# Substitutions in an antibody Fv modelled against ATP synthase subunit epsilon

The starting design is an antibody Fv directed at the epsilon subunit of bacterial F0F1 ATP synthase.

Target: MKTRVLTIYEKLFEGEAKEVILPGCDGEVCVLDFHQPFLYRLRSGYVKLRTASSAMPGQERNIFIKDGVAALQDNSLDILVEG

Starting design: VH: QVQLQQSGPGLVKPSGTLSLTCAVSGASISSGYSDSWVRQSPGRGLEWIGGIIYDGITKYSPSLKSRVTMSVDQPKNQFSLHLTSVTAADTAVYYCARLELFRSYWGQGTLVTVSS VL: DIQLTQSPSSLSVSVGDRVTITCRASQAIGLLLAWYQQKPGKAPKLLLYAAAFLASGVPSRFSGSGSGTDFTLTISSLQPEDFATYYCQHRSLDHFFGGGTKVEIK

The predicted pose of the binder on its target:
């Protein structure tokens, strides 16, 4: 899915991700391609992105956030963060 | 808790310079938030003037860019607005604000009148 | 540049009415939209962020929806304290406000 991790100032990540793990308020949420649309409030923790289907160790991106919101629509994931 | 306190004169002569200062308490200006100036004409809408983002980088509204500057006094934890060549159209209530993604903090507002 | 068009510019309504205010962006902005309430003589107060999330302390009668270019703010049953002006805002590096919608007593 097309994935963006954004602050008010910059794009921290923009690209295709195969798997995104979100620090949801009720626990970690795993997002894969063609996940149902959603809007989640995030807690402090790590946004974890896997960018390639057969990625080598270290291809995973981990972004610490203090606060955030994630929205998925039309297989596009926007993650708005402060952190 | 974050609080914003404005200061500056409420009367400016035409062609002069409007200058306002916002003191921030409860947080540092360097914390990566958008510390902004917003104005509102009497009976009209809100207009964003410009903001200081991280590391002293500023952005200004395209319509005001030629006449506006903002500055930071880090020791005093204050940021300031300067708007030059003012006319009656610049008469408005001016707010400083910290515009975070999930929260906002606003100063008390300052009515600035441009009058001879 | 992104322009926000609010409609209507004003509403005359009664307590208990359902109120719907719209905001249209000149290009797609995703969910980077906030809603503010402003009462006379007061600074604006954040109501909703990310199009649909309530700010702290905002009553559940307020809701938001939309993505992309078309957004709505809804007050399910207007209360006396809800007579105010409402603004949408694009929350990014460039902060642009809509023109406002005045909600006044009928």
């Amino acid at each position: 899915m097309k994935t963006r991790v954004l602050t008010i100032y910059e794009k921290l990540f923009e690209g295709e991700a195969k798997e995104v793990i979100l620090p949801g308020c009720d626990g970690e949420v795993c997002v894969l391609d063609f996940h149902q649309p959603f809007l989640y409030r995030l807690r402090s923790g790590y946004v974890k992105l896997r960018t390639a289907s057969s990625a080598m160790p270290g291809q995973e991106r981990n972004i610490f956030i203090k606060d955030g919101v994630a929205a998925l629509q039309d297989n596009s994931l926007d993650i708005l963060v402060e952190g | 808790q974050v609080q914003l306190q404005q200061s500056g004169p409420g009367l400016v002569k035409p062609s002069g310079t409007l200058s306002l200062t916002c003191a921030v308490s409860g947080a540092s200006i360097s914390s990566g938030y958008s510390d902004s100036w917003v104005r509102q004409s009497p009976g009209r809408g809100l207009e964003w003037i410009g903001g200081i983002i991280y590391d002293g980088i500023t952005k200004y509204s395209p319509s005001l860019k030629s006449r506006v500057t903002m500055s930071v006094d880090q020791p005093k934890n204050q940021f300031s607005l300067h708007l030059t060549s003012v006319t009656a159209a610049d008469t408005a209530v001016y707010y400083c604000a910290r515009l975070e993604l999930f929260r906002s903090y606003w100063g008390q507002g300052t009515l600035v009148t441009v009058s001879s | 540049d992104i322009q926000l068009t609010q409609s209507p510019s004003s509403l005359s309504v009664s307590v208990g009415d359902r109120v719907t205010i719209t905001c249209r962006a000149s290009q797609a902005i995703g969910l980077l939209l906030a809603w503010y309430q402003q009462k006379p003589g007061k600074a604006p107060k954040l109501l909703l962020y990310a199009a649909a999330f309530l700010a702290s302390g905002v009553p559940s009668r307020f809701s938001g929806s939309g993505s992309g270019t078309d957004f709505t703010l809804t007050i399910s049953s207007l209360q006396p304290e809800d007579f105010a002006t409402y603004y949408c805002q694009h929350r990014s590096l460039d902060h642009f406000f809509g023109g406002g919608t005045k909600v006044e007593i009928k």

All structures and binding outcomes here are computed predictions, with no affinity measurements behind them. The prefixes H: and L: mark the binder's heavy and light chains, each numbered sequentially rather than by an antibody scheme. Target residues have no prefix.

The Fv sits across a target loop, T7 to K11, and the neighbouring strands. CDR-H1, CDR-H2 and CDR-L3 gather around I8 and Y9 in the loop. On the strands, H:L101 and H:F102 of CDR-H3 together cover D67, G68, V69, L80 and E82, while H:R103 forms salt bridges with D67 and E82. The light chain reaches A71 and L80 through CDR-L1, and L39 to R41 and V69 through CDR-L2 and framework residue L:Y49.

## H:Y54->F + H:R103->N

This mutant is predicted to be deleterious, and the starting design remains the running best. H:Y54 in CDR-H2 lies against Y9, and phenylalanine keeps its ring but drops the hydroxyl. Asparagine cannot reproduce the salt bridges of H:R103, although it removes a positive charge near R41. Losing those bridges is a plausible cost, but the mutant cannot be placed reliably on the target, so its contacts are unknown.

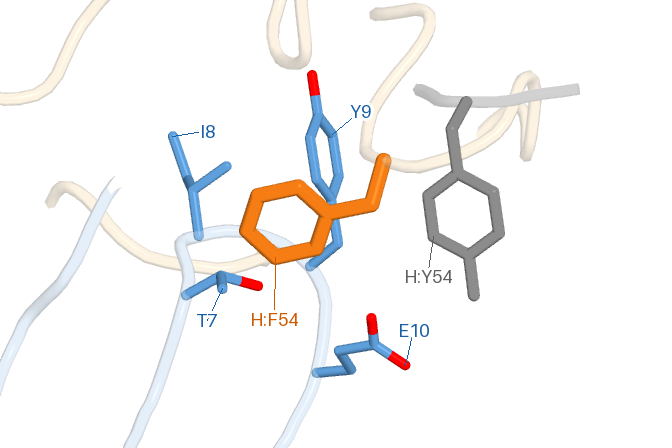
H:Y54->F laid onto the earlier pose beside T7 to E10, with the old side chain gray, the new one orange and target residues blue. In every panel, a dashed line is a polar contact in that particular model; the text follows the consensus of the predictions, so the two can differ.

## H:G32->Y + H:F102->Y

The two tyrosines are together predicted to be deleterious and are not kept. H:G32 in CDR-H1 hydrogen-bonds to Y9 through its backbone, and H:F102 rests on D67 to V69 and E82. Both substitutions add bulk, and the first also restricts a flexible backbone. No dependable pose emerges to show whether either effect matters.

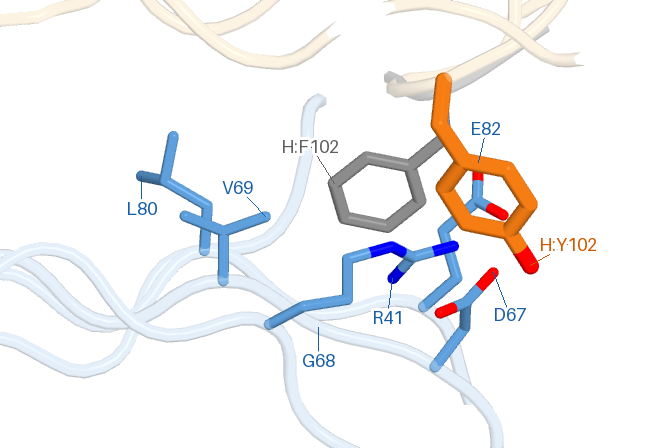
H:F102->Y laid onto the earlier pose near D67, G68, V69 and E82.

## H:F102->N

Asparagine at H:102 is predicted to be beneficial, and this mutant becomes the running best. The broad packing of the phenyl ring gives way to a hydrogen bond with D67. Nearby, H:L101 picks up D67, and CDR-L3 gains contacts with I8 and E10, although H:Y33 loses its backbone bond to Y9. A compact amide probably suits this acidic edge of the site better than a ring that covers carboxylates without bonding to them.

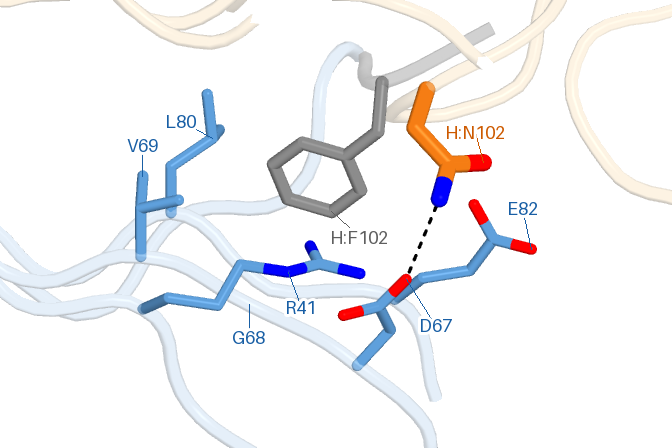
H:F102->N with R41, D67, V69 and E82 around it.

## H:S36->T + L:L32->A

The prediction for this pair is beneficial, and both substitutions enter the running best. Neither serine nor threonine at H:36 in CDR-H1 makes lasting contact with the target. L:L32 in CDR-L1 presses on L6 and L80, whereas alanine only grazes L80. A light-chain hydrogen bond to Q73 and the contact of L:R91 with I8 also disappear. These losses do not explain the gain. The smaller residue may let its neighbours settle better, but its effect is not isolated.

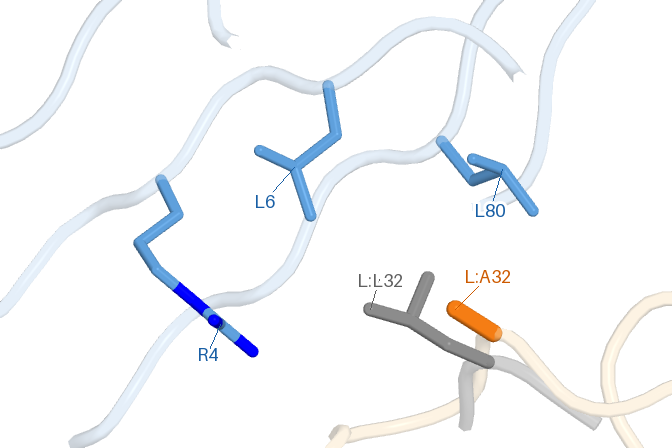
L:L32->A next to R4, L6 and L80.

## H:K59->S + L:I29->L

These substitutions are predicted to be neutral, leaving the running best unchanged. H:K59 in CDR-H2 only brushes Y9, and serine gives up that contact. At L:29 in CDR-L1, isoleucine and leucine both lie just within reach of R4. Such marginal contacts appear to leave little to gain or lose.

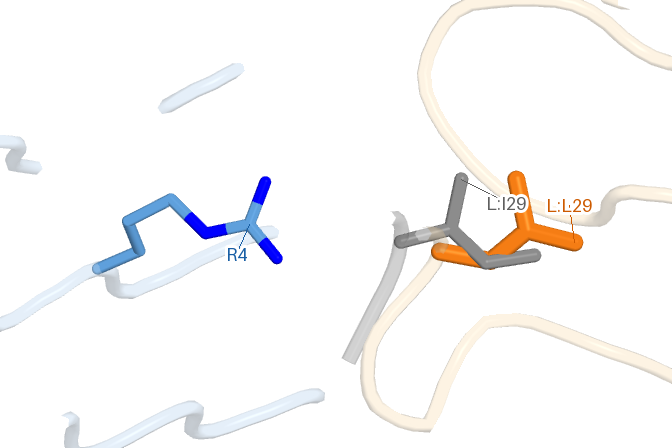
L:I29->L beside R4.

## H:Y54->P + H:E100->G

This combination is predicted to be beneficial and is carried forward as the running best. H:Y54, which by now packs against E10 and hydrogen-bonds to it, becomes a proline resting on Y9. In CDR-H3, H:E100 holds a negative charge near E82, and glycine removes it while making only faint contact with I8. L:S92 also gains packing on I8. Relief of charge repulsion is a reasonable explanation, as is the fit of proline against an aromatic ring, but the two cannot be separated.

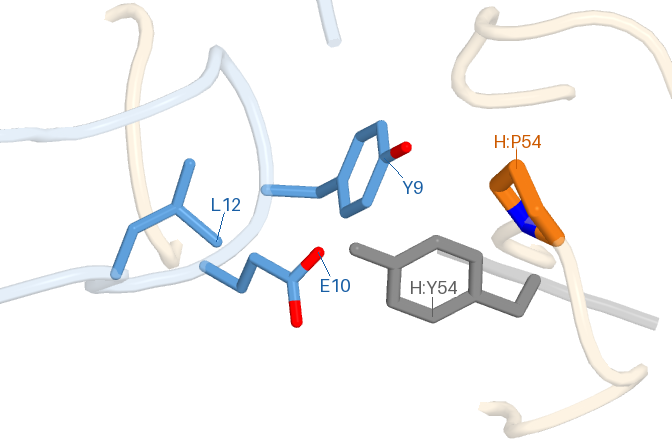
H:Y54->P near Y9, E10 and L12.

## H:L101->I + L:G30->K

A deleterious effect is predicted, so the pair is dropped. Isoleucine at H:101 keeps D67 and L80 but trades E82 for G68. L:G30 in CDR-L1 is barely in contact with R4 and D78, while lysine hydrogen-bonds to S76 and lies against D78. At the target loop, H:S34 gains contacts as H:P54 and L:S92 lose theirs. The new bonds evidently do not ensure improvement. Branching next to the CDR-H3 backbone or the loss of glycine's flexibility could be the cost.

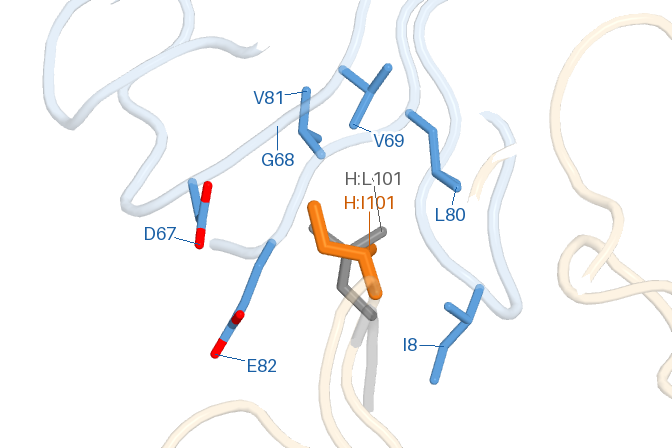
H:L101->I among I8, D67, G68, L80 and E82.

## H:Y33->F

Removing this CDR-H1 hydroxyl is predicted to be neutral, and the running best keeps tyrosine. H:Y33 only skims I8, and phenylalanine has no persistent target contact. The hydroxyl seems dispensable, and the accompanying loss of the L:S92 and L:L93 contacts with I8 carries no evident penalty.

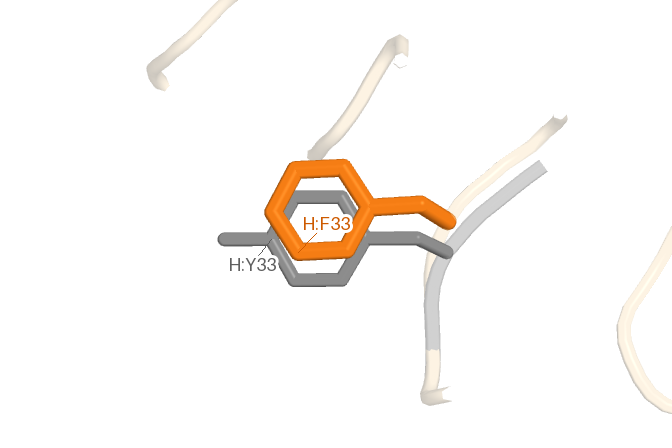
H:Y33->F, with no target residue close enough to be drawn.

## H:P54->K + L:H95->G

The double mutant is predicted to be deleterious and is set aside. Lysine exchanges the packing of H:P54 on Y9 for a salt bridge with E10. In CDR-L3, glycine removes the hydrogen bond from L:H95 to the I8 backbone and puts nothing in its place. A salt bridge on a flexible side chain may be too little to repay two lost holds on the loop.

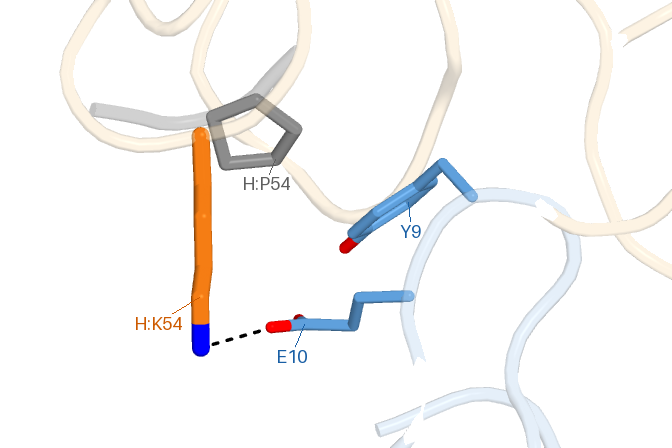
H:P54->K beside Y9 and E10.

## L:Y49->F + L:A50->Y

This mutant is predicted to be strongly deleterious, and neither substitution is retained. Without its hydroxyl, L:49 loses the hydrogen bond to R41 and hardly reaches that residue. L:A50 in CDR-L2 sits on V69, and tyrosine spreads over G68, V69 and L80, while H:L101 shifts from D67 to V81. The lost bond, crowding of CDR-H3 by the new ring, or both could account for the large drop.

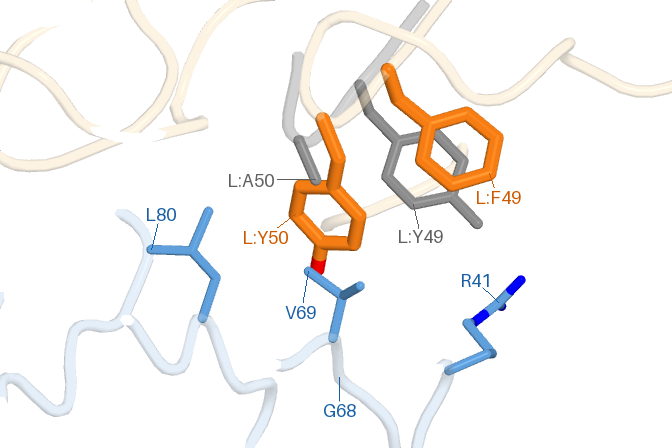
L:Y49->F + L:A50->Y facing R41, G68, V69 and L80.

## H:N102->F + L:A32->L

Restoring these two starting residues is predicted to be deleterious, so the running best stands. Phenylalanine gives up the hydrogen bond to D67 and covers D67 to V69 and L80 to E82, and leucine again packs on L80. H:L101 moves away from D67 and E82 toward T7 and I8. The result agrees with the earlier gains at these positions and suggests that more hydrophobic coverage is not in itself useful here.

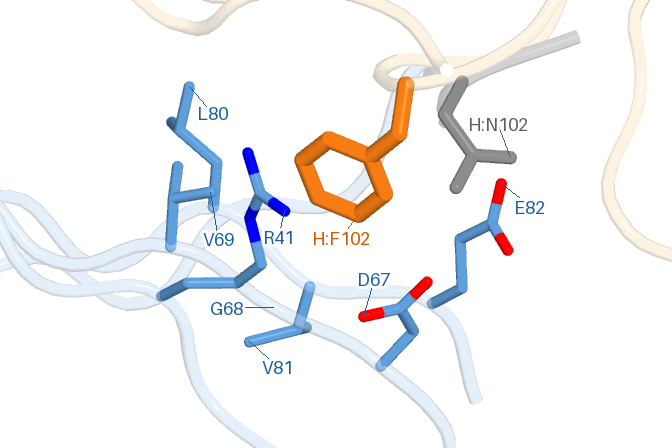
H:N102->F against D67 to V69 and L80 to E82.

## L:I29->Y

Tyrosine at L:29 is predicted to be deleterious and is not adopted. It makes no more contact with R4 than isoleucine does. Elsewhere, H:D55 comes close to the like-charged E10, and L:S92 and L:L93 lose contacts with I8, although H:S34 and H:L101 gain some with Y9 and E82. The same I8 losses accompany the neutral H:Y33->F, so they are an incomplete explanation. Since leucine appears tolerated here, the larger ring may disturb the shape of CDR-L1.

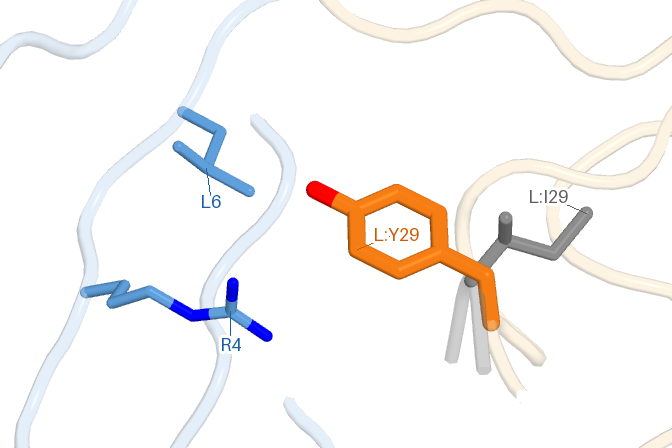
L:I29->Y near R4 and L6, with the old binder laid onto the new pose.

## H:P54->A + H:N102->Y

The predicted effect is deleterious, and the running best is unchanged. Alanine lets go of Y9, although H:S34 and H:K59 gain contacts there. Tyrosine at H:102 still hydrogen-bonds to D67 and adds packing against D67 and R41. A bond to D67 is therefore no guarantee, and the compactness of asparagine may matter too, though the alanine could share the blame.

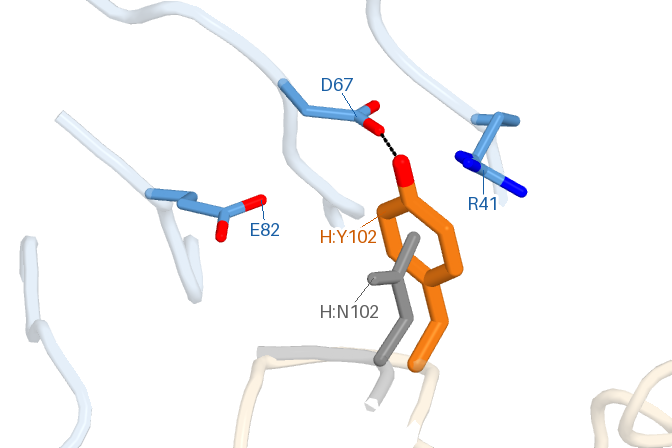
H:N102->Y with R41, D67 and E82.

## H:L99->T

This CDR-H3 substitution is predicted to be neutral, and leucine stays. H:L99 just reaches I8, whereas threonine hydrogen-bonds to Y9. H:S34 and H:I53 gain packing on the loop, but H:P54 leaves Y9 and H:D55 approaches E10. The gains and losses may simply cancel.

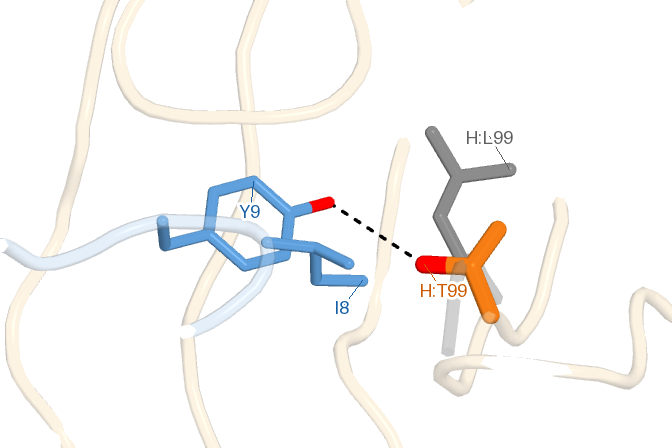
H:L99->T beside I8 and Y9.

## L:A52->I + L:S92->K

Together these are predicted to be strongly deleterious, and both are discarded. Isoleucine in CDR-L2 turns a glancing contact with L39 into firm packing. In CDR-L3, L:S92 hydrogen-bonds to the T7 backbone and packs on I8, and lysine loses both contacts while bringing a positive charge near R4. The backbone bond between L:L93 and I8 also breaks. Repulsion and a loosened hold on the loop make lysine the likelier cause, though it is not tested alone.

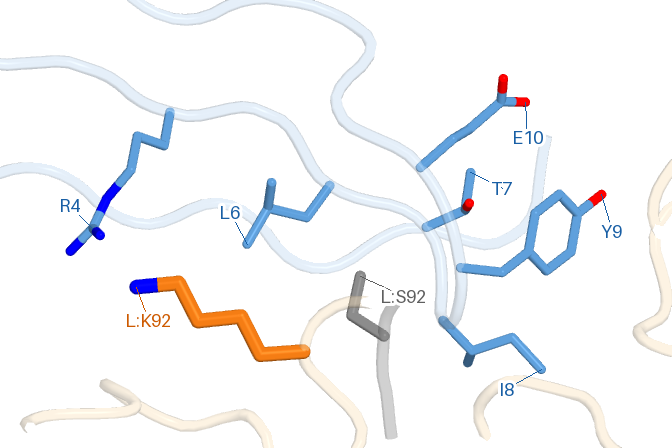
L:S92->K near R4, L6, T7 and I8.

## H:P54->V + H:L99->F

The prediction here is neutral, so the running best is retained. Valine does not maintain the contact of H:P54 with Y9, and phenylalanine, like leucine, scarcely meets I8. L:S92 also loses its packing on I8. This suggests that proline is not essential at H:54 and that H:99 accepts quite different side chains.

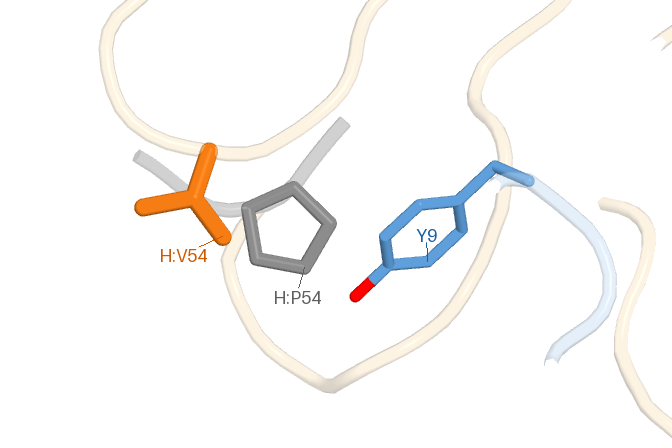
H:P54->V beside Y9.

## L:F53->G + L:S92->G

The two glycines are predicted to be strongly deleterious and are not carried forward. L:F53 in CDR-L2 covers L39 and V69, while L:S92 holds T7 and I8. Removing both side chains probably weakens two separate anchors and makes both CDRs more flexible. The mutant has no reliable pose from which to read new contacts.

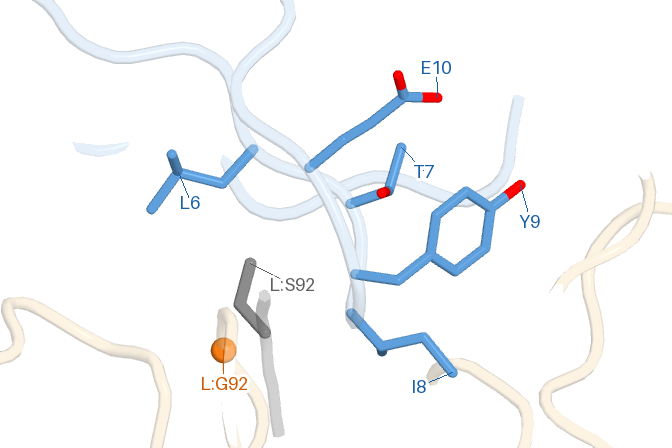
L:S92->G alongside target residues L6 to E10.

## H:T36->S + L:L31->W

This pair is predicted to be beneficial and becomes the running best. H:36 returns to serine, still without a steady target contact. L:L31 in CDR-L1 packs on V69 to A71, whereas tryptophan extends over A71, L72, Q73 and D78 and forms a backbone hydrogen bond with D78. L:I29 gains a backbone bond to R4, and L:Y49 replaces L:A50 on V69. H:L101 trades D67 for V81, and L:S92 loses its packing on I8. The broad indole lying across the strands is the likely source of the gain, although the two substitutions are not separated.

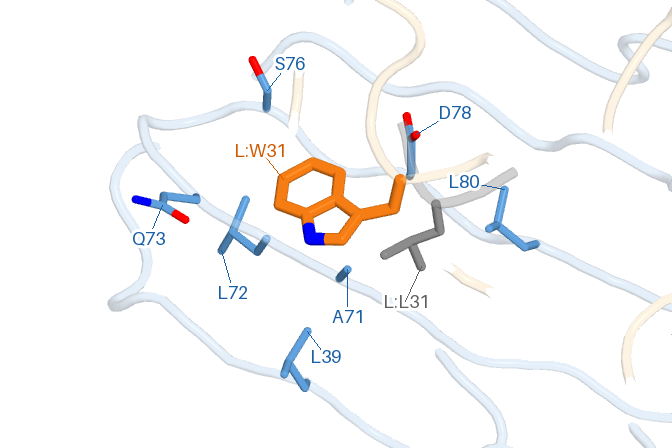
L:L31->W with A71, L72, Q73 and D78 among the surrounding target residues.

## The final design and what the target favors

The overall best design carries H:Y54->P + H:E100->G + H:F102->N + L:L31->W + L:L32->A.

Final design: VH: QVQLQQSGPGLVKPSGTLSLTCAVSGASISSGYSDSWVRQSPGRGLEWIGGIIPDGITKYSPSLKSRVTMSVDQPKNQFSLHLTSVTAADTAVYYCARLGLNRSYWGQGTLVTVSS VL: DIQLTQSPSSLSVSVGDRVTITCRASQAIGWALAWYQQKPGKAPKLLLYAAAFLASGVPSRFSGSGSGTDFTLTISSLQPEDFATYYCQHRSLDHFFGGGTKVEIK

It is predicted to bind far better than the starting design, and its interface is modelled with moderate confidence.

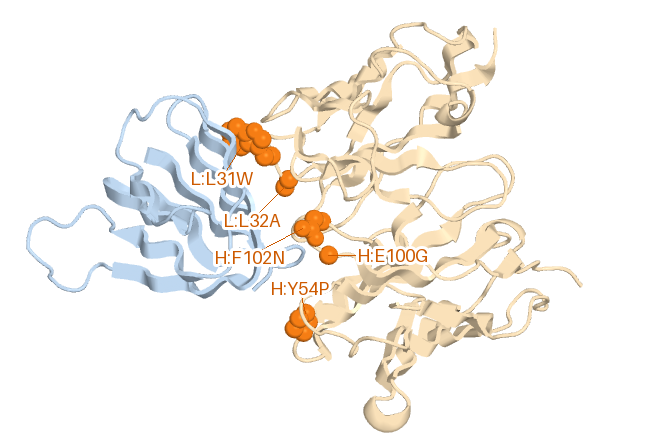
The final complex, with the target pale blue, the binder pale orange and side chains that differ from the start as orange spheres.

The predictions favor a binder that holds both the loop and the strands. At the loop, L:S92 and L:L93 hydrogen-bond to the backbone of T7 and I8, and L:R91 and L:H95 pack on I8. H:I53, H:P54 and H:K59 surround Y9. A small polar residue appears to suit L:92, whereas H:54 seems to have some latitude.

On the strands, the favored arrangement has a large aromatic at L:31 over A71 to Q73 and D78, with a small neighbour at L:32. It keeps an aromatic at L:53 on L39 to R41 and V69, a tyrosine hydroxyl at L:49 for R41, and leucine at H:101 on G68, L80 and V81. Beside D67, the predictions prefer a compact hydrogen-bonding residue at H:102.

They argue against aromatic rings at H:102 and L:29, and less certainly against bulk at L:50, an acid near E82, lysine at L:92 near R4, and glycine in place of the anchoring side chains at L:53, L:92 and L:95. Most of these preferences rest on paired substitutions. The advantage of asparagine over phenylalanine at H:102 and the cost of tyrosine at L:29 are the ones seen in isolation.